Target, a MADF domain-containing protein from hard ticks (Ixodidae): MEAFLETVRGYPCLYDKSNIDFKDKDLRAIRWHMIGQQFGMTGEQAAGKFKNFRDRWLKVALEKKKAYKSGAPGKEGKAKSEWTYYYILDSFLRKTPYYAEK

Starting binder, a nanobody (VHH), numbered sequentially rather than by an antibody scheme: QVQLQESGGGLVQPGGSLRLSCAASGSVVRGANIGWYRQAPGKQREPVAISLSDGDLFYAEPVKGRFTISRDNAQNKVYLQMNSLKPEDTAVYYCWLSDSRRGIDSWGQGTQVTVSS

This is the structural model for those sequences.
């Protein structure tokens, strides 16, 4: 699963709304098909799997932001999750418009 | 209103080779996704080989190592070299061109490829 996420990281058109190719639906569809072929799934399955990871990452990232804003020192309210893939996703999703706008 | 015309299909024995050609109307191939889909009788149309707009190449798993796609932006053409053909490669092959920035999503009329003893 880490290899899958690292492969997606290499193609910003799949996740970065500011990427020039983000609106090229046919390029993105073919790219998802290529990734799916590499990992033994369909392009639709690959896109759906990544969407689930991205959505969970965003939820965790926003929970961490709320815990920090609450000003709860000494409770370690900064992190409630030990989700394995958080840091991999955060390494390339944190600077995208999804996080900055929310 | 991009028109695509395929040529080069035909009947060939197993192990043989064919070269498909697709000519596009106008100067539309540069910067587009362009390539080949195929449809066998009773099956859904599937991608075969595509030269992506970012310069990368896609090949479907059953054709890797046997088929080679090439693009000629100056002549507005794309080619598919098909080697080591098998009966399961029998299908109508369609040229496809897509450019989302220009709103283009065009298909050719298809060329029949038949691989039979």
């Amino acid at each position: 699963m880490e290899a899958f996420l690292e492969t997606v990281r290499g193609y910003p058109c799949l996740y970065d709304k500011s990427n020039i190719d983000f609106k090229d639906k046919d390029l993105r569809a073919i790219r998802w098909h290529m990734i799916g072929q590499q990992f033994g799934m369909t392009g639709e399955q690959a896109a759906g799997k990544f969407k689930n990871f991205r959505d969970r990452w965003l939820k965790v990232a926003l929970e961490k932001k709320k815990a920090y804003k609450s000003g709860a020192p000494g409770k370690e309210g900064k992190a409630k999750s030990e989700w394995t893939y958080y840091y991999i996703l955060d390494s390339f999703l944190r600077k995208t418009p999804y996080y900055a706008e929310k | 209103q991009v028109q695509l015309q395929e040529s080069g299909g035909g009947l060939v024995q197993p192990g043989g080779s064919l070269r498909l050609s697709c000519a596009a109307s106008g100067s539309v191939v540069r910067g587009a996704n362009i390539g080949w889909y195929r449809q066998a009788p009773g099956k859904q149309r599937e991608p075969v080989a595509i030269s992506l707009s970012d310069g990368d190449l896609f090949y479907a798993e059953p054709v890797k190592g046997r088929f080679t796609i090439s693009r000629d932006n100056a002549q507005n053409k794309v080619y598919l070299q098909m080697n080591s053909l098998k009966p399961e490669d029998t299908a109508v092959y369609y040229c496809w061109l897509s450019d989302s920035r220009r709103g283009i999503d065009s298909w050719g009329q298809g060329t029949q490829v038949t691989v039979s003893s």

The site had a helical part, comprising target residues Asp26, Leu27, Ile30, Arg31, His33, Met34 and Gln37, and a loop part that included Ile20, Asp21 and Asp24. The nanobody's CDR2 lay along the helical surface, while CDR3 faced the two aspartates at 24 and 26. All structures and binding effects described here were computed, and however reasonable they seem, none was measured. Each variant was compared with the template, the best design up to that point.

The first variant was D56T+D105K. Binder Asp56, in CDR2, had formed a salt bridge with target Arg31, while Asp105, in CDR3, sat close to the like charge of target Asp26. Predicted binding was stronger, and this variant became the template. Thr56 packed against target Met34, Lys105 grazed Asp24, and the binder's framework Tyr37 gained contacts with Asp26 and Ile30. Relief of charge repulsion may have outweighed the lost salt bridge, although the substitutions were not tested separately.

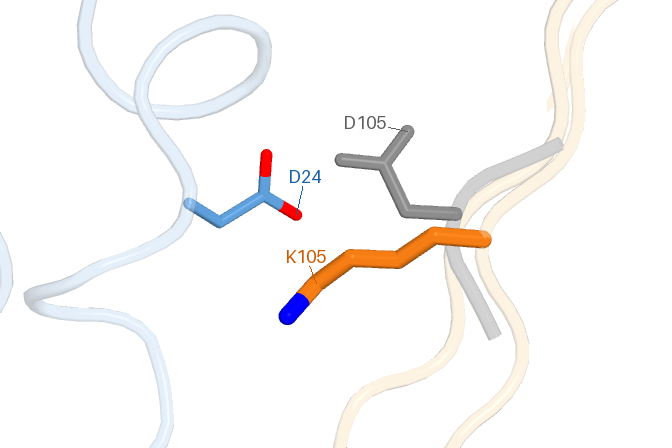
D105K near target Asp24, with the old binder laid onto the new pose; in the close-ups, old side chains are gray, new ones orange and target residues blue. Each close-up shows one of several predicted models, with close polar atoms joined by dashes; the text goes by what most predictions agree on, which may be fewer bonds.

In I50R+F58Y+R101P, binder Ile50 had packed against target Ile30, Phe58 had covered Ile30, His33, Met34 and Gln37, and Arg101 had just reached Ile20. Predicted binding was much weaker, with no reliable pose. A charge beside a hydrophobic patch or a proline constraining CDR3 could each have been responsible.

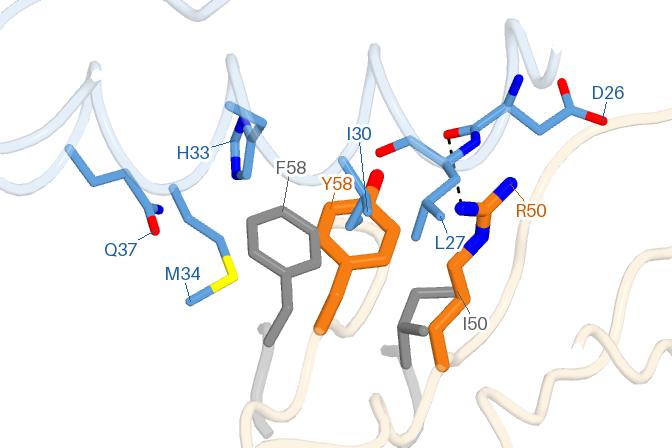
F58Y and I50R with target Leu27, Ile30, His33, Met34 and Gln37.

F58Y+K105H changed the same ring over the target helix, along with the lysine that grazed target Asp24. This pair strengthened predicted binding and was carried forward. Tyr58 kept all four of the phenylalanine's partners, and His105 packed against Asp24. Either could have supplied the gain, but tyrosine was evidently acceptable at 58, which pointed to the other two substitutions in the preceding variant.

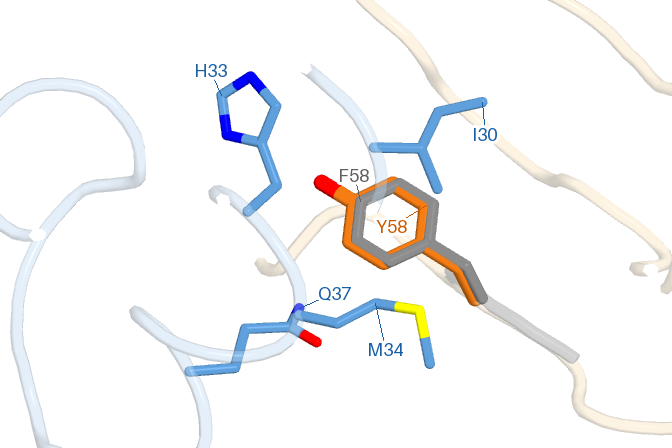
F58Y with target Ile30, His33, Met34 and Gln37.

I50A+Y58G shortened two CDR2 side chains that both rested on target Ile30. The model gave weaker binding. Ala50 still reached Ile30, but Gly58 retained only a marginal contact with Met34. New packing on target Leu27 and Arg31 apparently could not replace the surface the ring had covered.

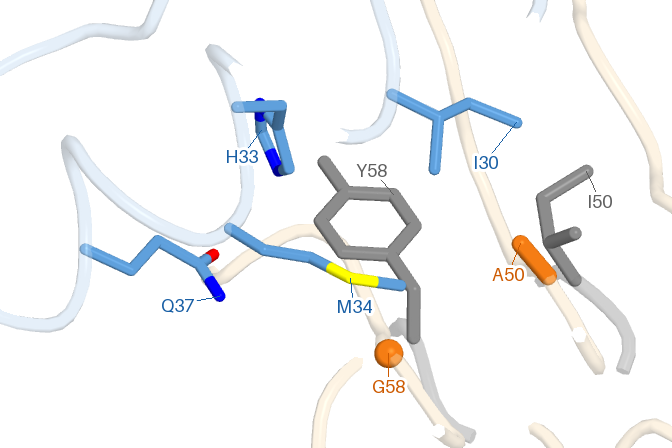
Y58G and I50A with target Ile30, His33, Met34 and Gln37.

Y58D+S100A replaced that ring and the CDR3 serine, which touched target Ile20 and hydrogen-bonded to Asp21. Predicted binding fell sharply, and no dependable pose emerged. Aspartate was probably a poor match for the nonpolar Ile30 and Met34, and alanine had no hydroxyl to offer Asp21.

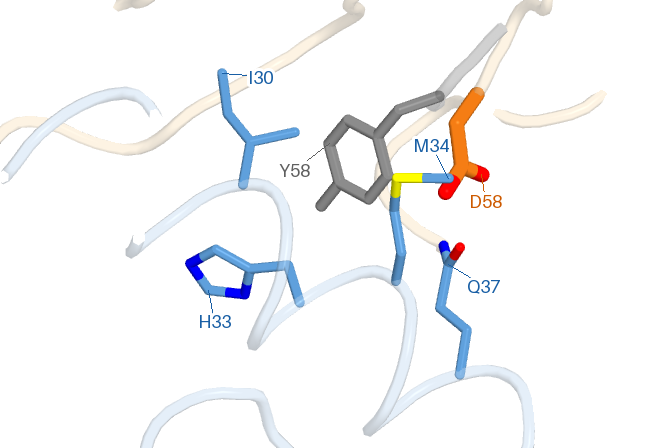
Y58D with target Ile30, His33, Met34 and Gln37, the variant laid onto the template's pose.

The next variant, I50T+S98N+S100Y, altered the isoleucine on target Ile30 and two serines, Ser98 bonded to target Asp24 and Ser100 to Asp21. Binding was predicted to be weaker. Thr50 stayed on Ile30, but Asn98 only brushed Asp24 and Asp26, and Tyr100 lay against target Lys23 and Asp24. Losing both serine hydrogen bonds, along with the contacts of binder Tyr37, plausibly explained the decline.

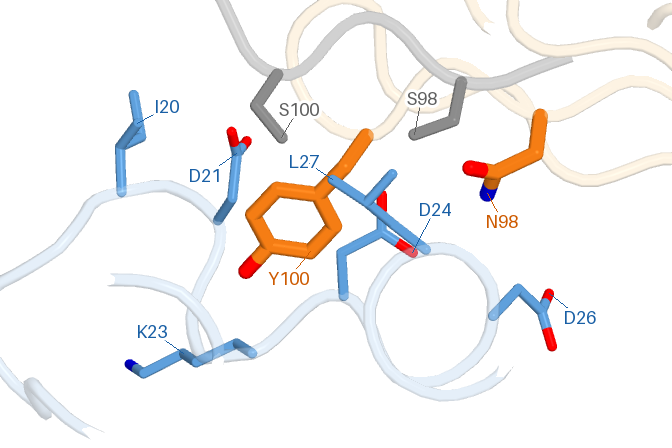
S100Y and S98N with target Ile20, Asp21, Lys23, Asp24 and Asp26.

Y59L+S100M combined a change at binder Tyr59, which made a backbone hydrogen bond to target Gln37, with another at the serine beside Ile20 and Asp21. Predicted binding was essentially unchanged, so the template was kept. Leu59 preserved the backbone bond, Met100 packed on target Ile20 and Asp24, and binder His105 gained a hydrogen bond to Asp26. These gains seemed to be offset by the loss of the Asp21 bond and of binder Tyr37's contacts.

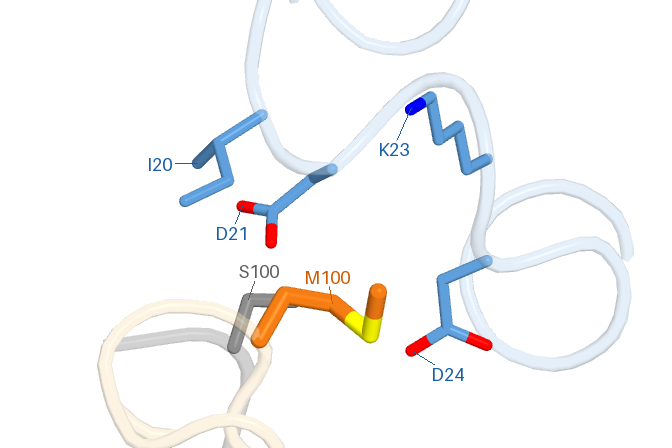
S100M with target Ile20, Asp21, Lys23 and Asp24.

In L52E+Y59G+S100A, the residues replaced were a CDR2 leucine on target Met34, the tyrosine bonded to Gln37 and the serine bonded to Asp21. Much weaker binding was predicted, and the binder could not be placed with confidence. Glutamate brought charge to a nonpolar contact, glycine may have loosened the backbone, and alanine again removed a hydrogen-bond donor; their effects could not be separated.

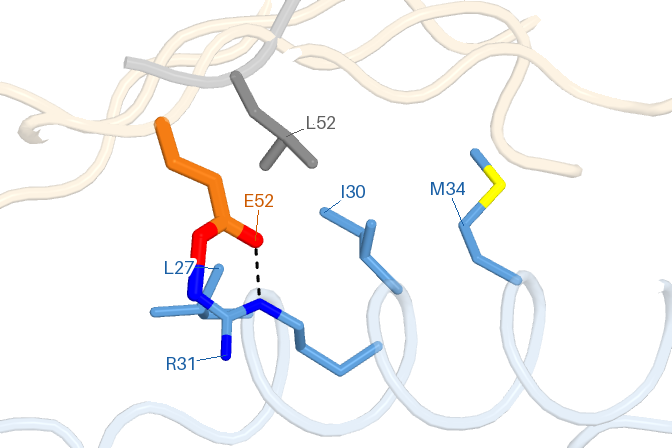
L52E with target Leu27, Ile30, Arg31 and Met34.

T56S+Y59L+S100M revisited the earlier pair at the Gln37 and Ile20 contacts and also changed binder Thr56, which packed on target Met34. Predicted binding was stronger, and all three substitutions entered the template. Ser56 hydrogen-bonded to target Arg31, while Leu59 and Met100 behaved as before and His105 again bonded to Asp26. Since the pair alone had been neutral, T56S made the difference in this background, perhaps because the smaller side chain could turn its hydroxyl toward the arginine.

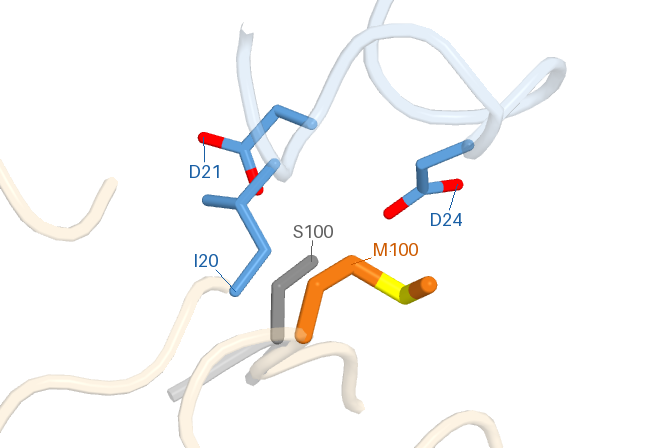
S100M with target Ile20, Asp21 and Asp24.

Y58F+M100W removed the hydroxyl from the ring on the target helix and enlarged the methionine lying on target Ile20 and Asp24. The result was far weaker predicted binding. Phe58 kept the same four partners, whereas Trp100 left Ile20 for Lys23 and Asp24, as Tyr100 had. Although it hydrogen-bonded to Asp24, binder His105 lost its own bond there, suggesting that the bulky ring disturbed CDR3.

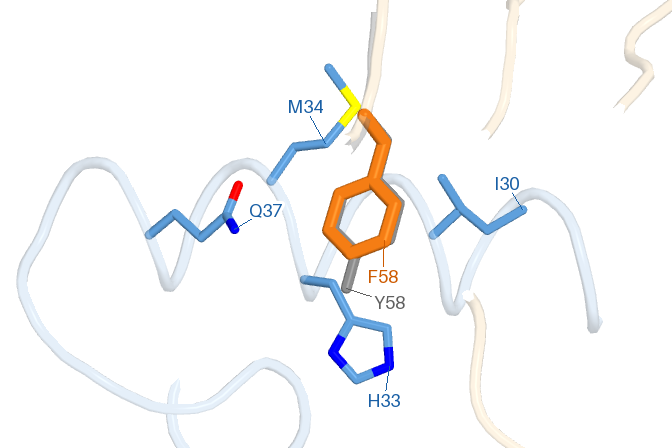
Y58F with target Ile30, His33, Met34 and Gln37.

W96Y+M100I changed the same methionine together with binder Trp96, a CDR3 residue spanning target Asp26, Leu27 and Ile30. Predicted binding dropped steeply. Tyr96 reached only Asp26, Ile100 reached only Ile20, and the bond from binder His105 to Asp24 disappeared. Both replacements were probably too small to bridge neighboring target residues.

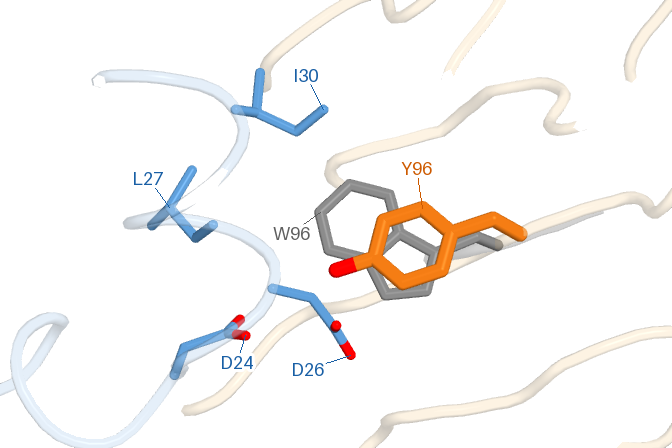
W96Y with target Asp24, Asp26, Leu27 and Ile30.

N33W+W96F exchanged that tryptophan for phenylalanine and put a tryptophan in CDR1, where binder Asn33 had touched target Leu27. The variant was predicted to bind much more weakly. Trp33 hydrogen-bonded to target Asp24 and packed on Asp26, Leu27 and Ile30, but Phe96 kept only Asp26, and binder His105 again lost Asp24. Covering the same residues from another position apparently did not substitute for Trp96.

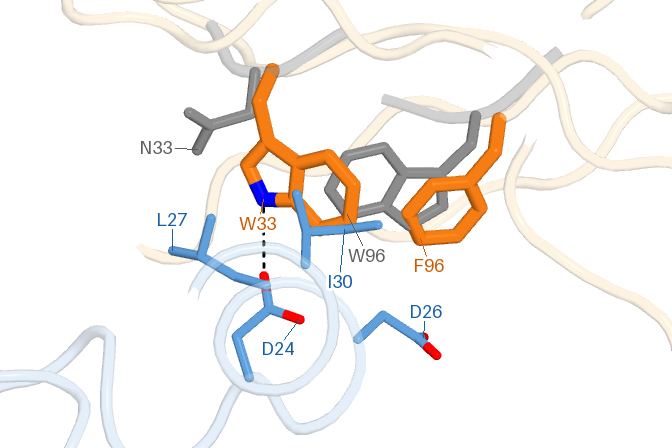
N33W and W96F with target Asp24, Asp26, Leu27 and Ile30.

L59Y+H105G restored tyrosine at the backbone contact with target Gln37 and removed the histidine that hydrogen-bonded to both Asp24 and Asp26. This weakened predicted binding. Tyr59 held the backbone bond, but Gly105 made no lasting contact, and binder Tyr58 and Trp96 both slipped off target Ile30. Because tyrosine had served at 59 before, the missing histidine was the likelier cause.

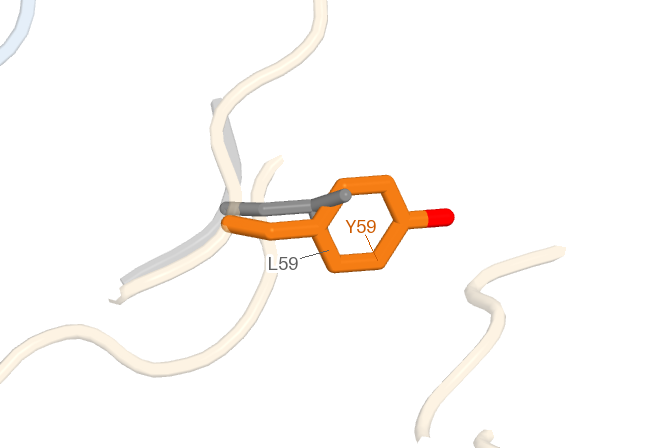
L59Y, with no target residue near enough to be drawn.

In S98H+R101K, binder Ser98 had hydrogen-bonded to target Asp24, and Arg101 had packed on Ile20 while forming a salt bridge with Asp21. Predicted binding was far weaker. His98 still bonded to Asp24, but binder His105 no longer did, and Lys101 kept Ile20 without the salt bridge. The larger residue at 98 may have crowded the aspartate, and positive charge alone seemed insufficient at 101.

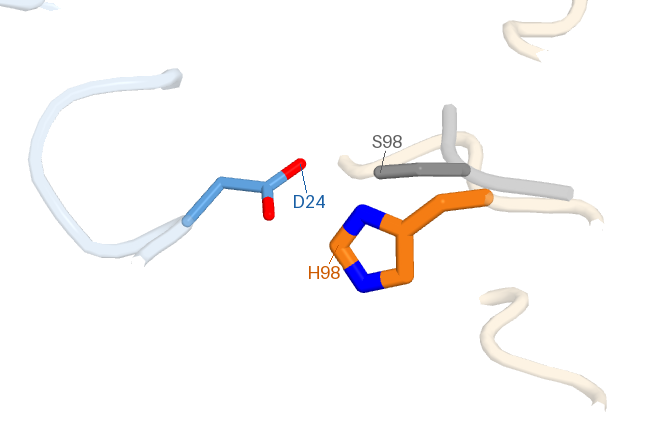
S98H with target Asp24.

Y58H+L59T changed adjacent CDR2 residues, the ring over the target helix and the leucine bonded through its backbone to target Gln37. The prediction was for weaker binding. His58 hydrogen-bonded to His33 and Gln37 and still touched Met34, but lost Ile30, while Thr59 had no persistent contact. The new polar bonds apparently did not repay the lost hydrophobic packing and backbone bond.

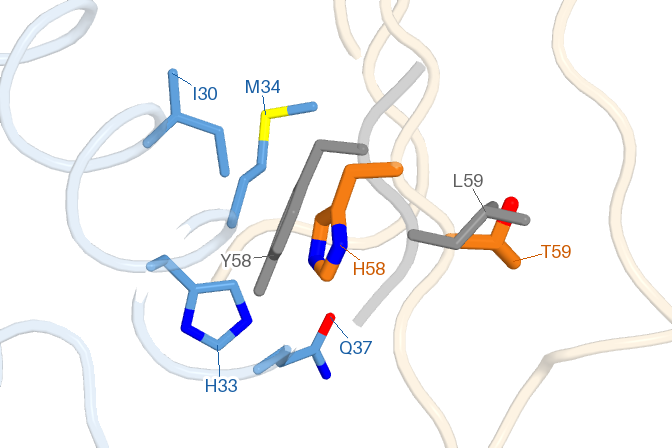
Y58H and L59T with target Ile30, His33, Met34 and Gln37.

I50S+Y58T placed small hydroxyl-bearing residues at the two CDR2 positions that packed on target Ile30. Predicted binding weakened greatly, leaving no credible pose. The likely reason was that the pair stripped away much of the nonpolar surface facing the helix.

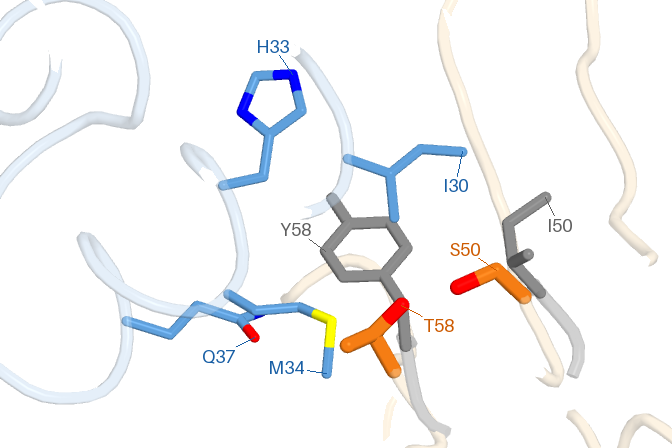
Y58T and I50S with target Ile30, His33, Met34 and Gln37, the variant laid onto the template's pose.

I50M+S56W+M100H altered the binder's contacts with target Ile30, with Arg31, and with Ile20 and Asp24, respectively. Here predicted binding was much weaker, and the pose was uncertain. Tryptophan may have been too large for the place serine had occupied, but without reliable contacts no single cause could be assigned.

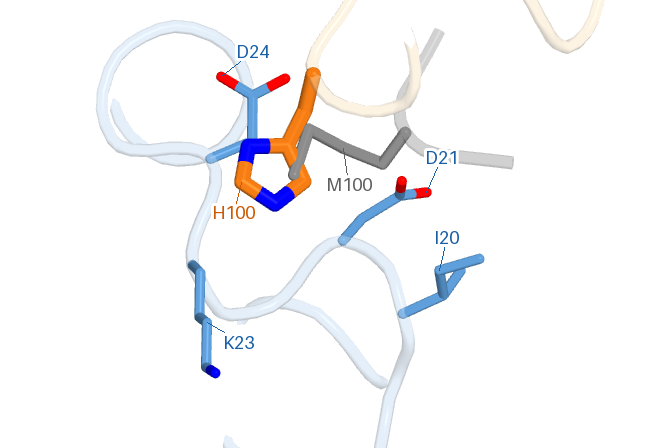
M100H with target Ile20, Asp21, Lys23 and Asp24.

The best design overall was the template produced by T56S+Y59L+S100M, which differed from the start by D56S+F58Y+Y59L+S100M+D105H. Its predicted binding was much stronger than the starting nanobody's, although the modelled interface was only moderately certain.

Final sequence: QVQLQESGGGLVQPGGSLRLSCAASGSVVRGANIGWYRQAPGKQREPVAISLSDGSLYLAEPVKGRFTISRDNAQNKVYLQMNSLKPEDTAVYYCWLSDMRRGIHSWGQGTQVTVSS

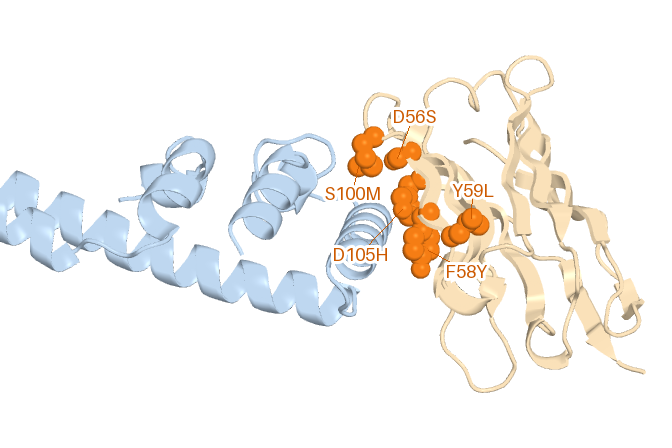
The whole final complex, with the target pale blue, the binder pale orange and the side chains that differ from the start as orange spheres.

On the target's helical surface, the predictions favored hydrophobic cover around Ile30 and Met34, supplied by binder Ile50, Leu52 and a tyrosine or phenylalanine at 58, with Trp96 extending it to Leu27. Polar contacts bordered this patch: binder Asp54 and a small Ser56 met target Arg31, and either leucine or tyrosine at 59 kept the backbone bond to Gln37. At the acidic end, they favored Ser98 for target Asp24, His105 for Asp24 and Asp26, and Arg101 for Asp21, with a flexible Met100 spanning Ile20 and Asp24.

The predictions disfavored variants with charged or small side chains at binder positions 50 and 58, glutamate at 52, smaller rings at 96, or aromatic rings at 100, and a negative charge at 105 also appeared best avoided. Because substitutions were made in groups, these preferences were mostly inferences, but together they described a binder that covered the nonpolar helix face and offered uncrowded hydrogen-bond donors to the target's aspartates.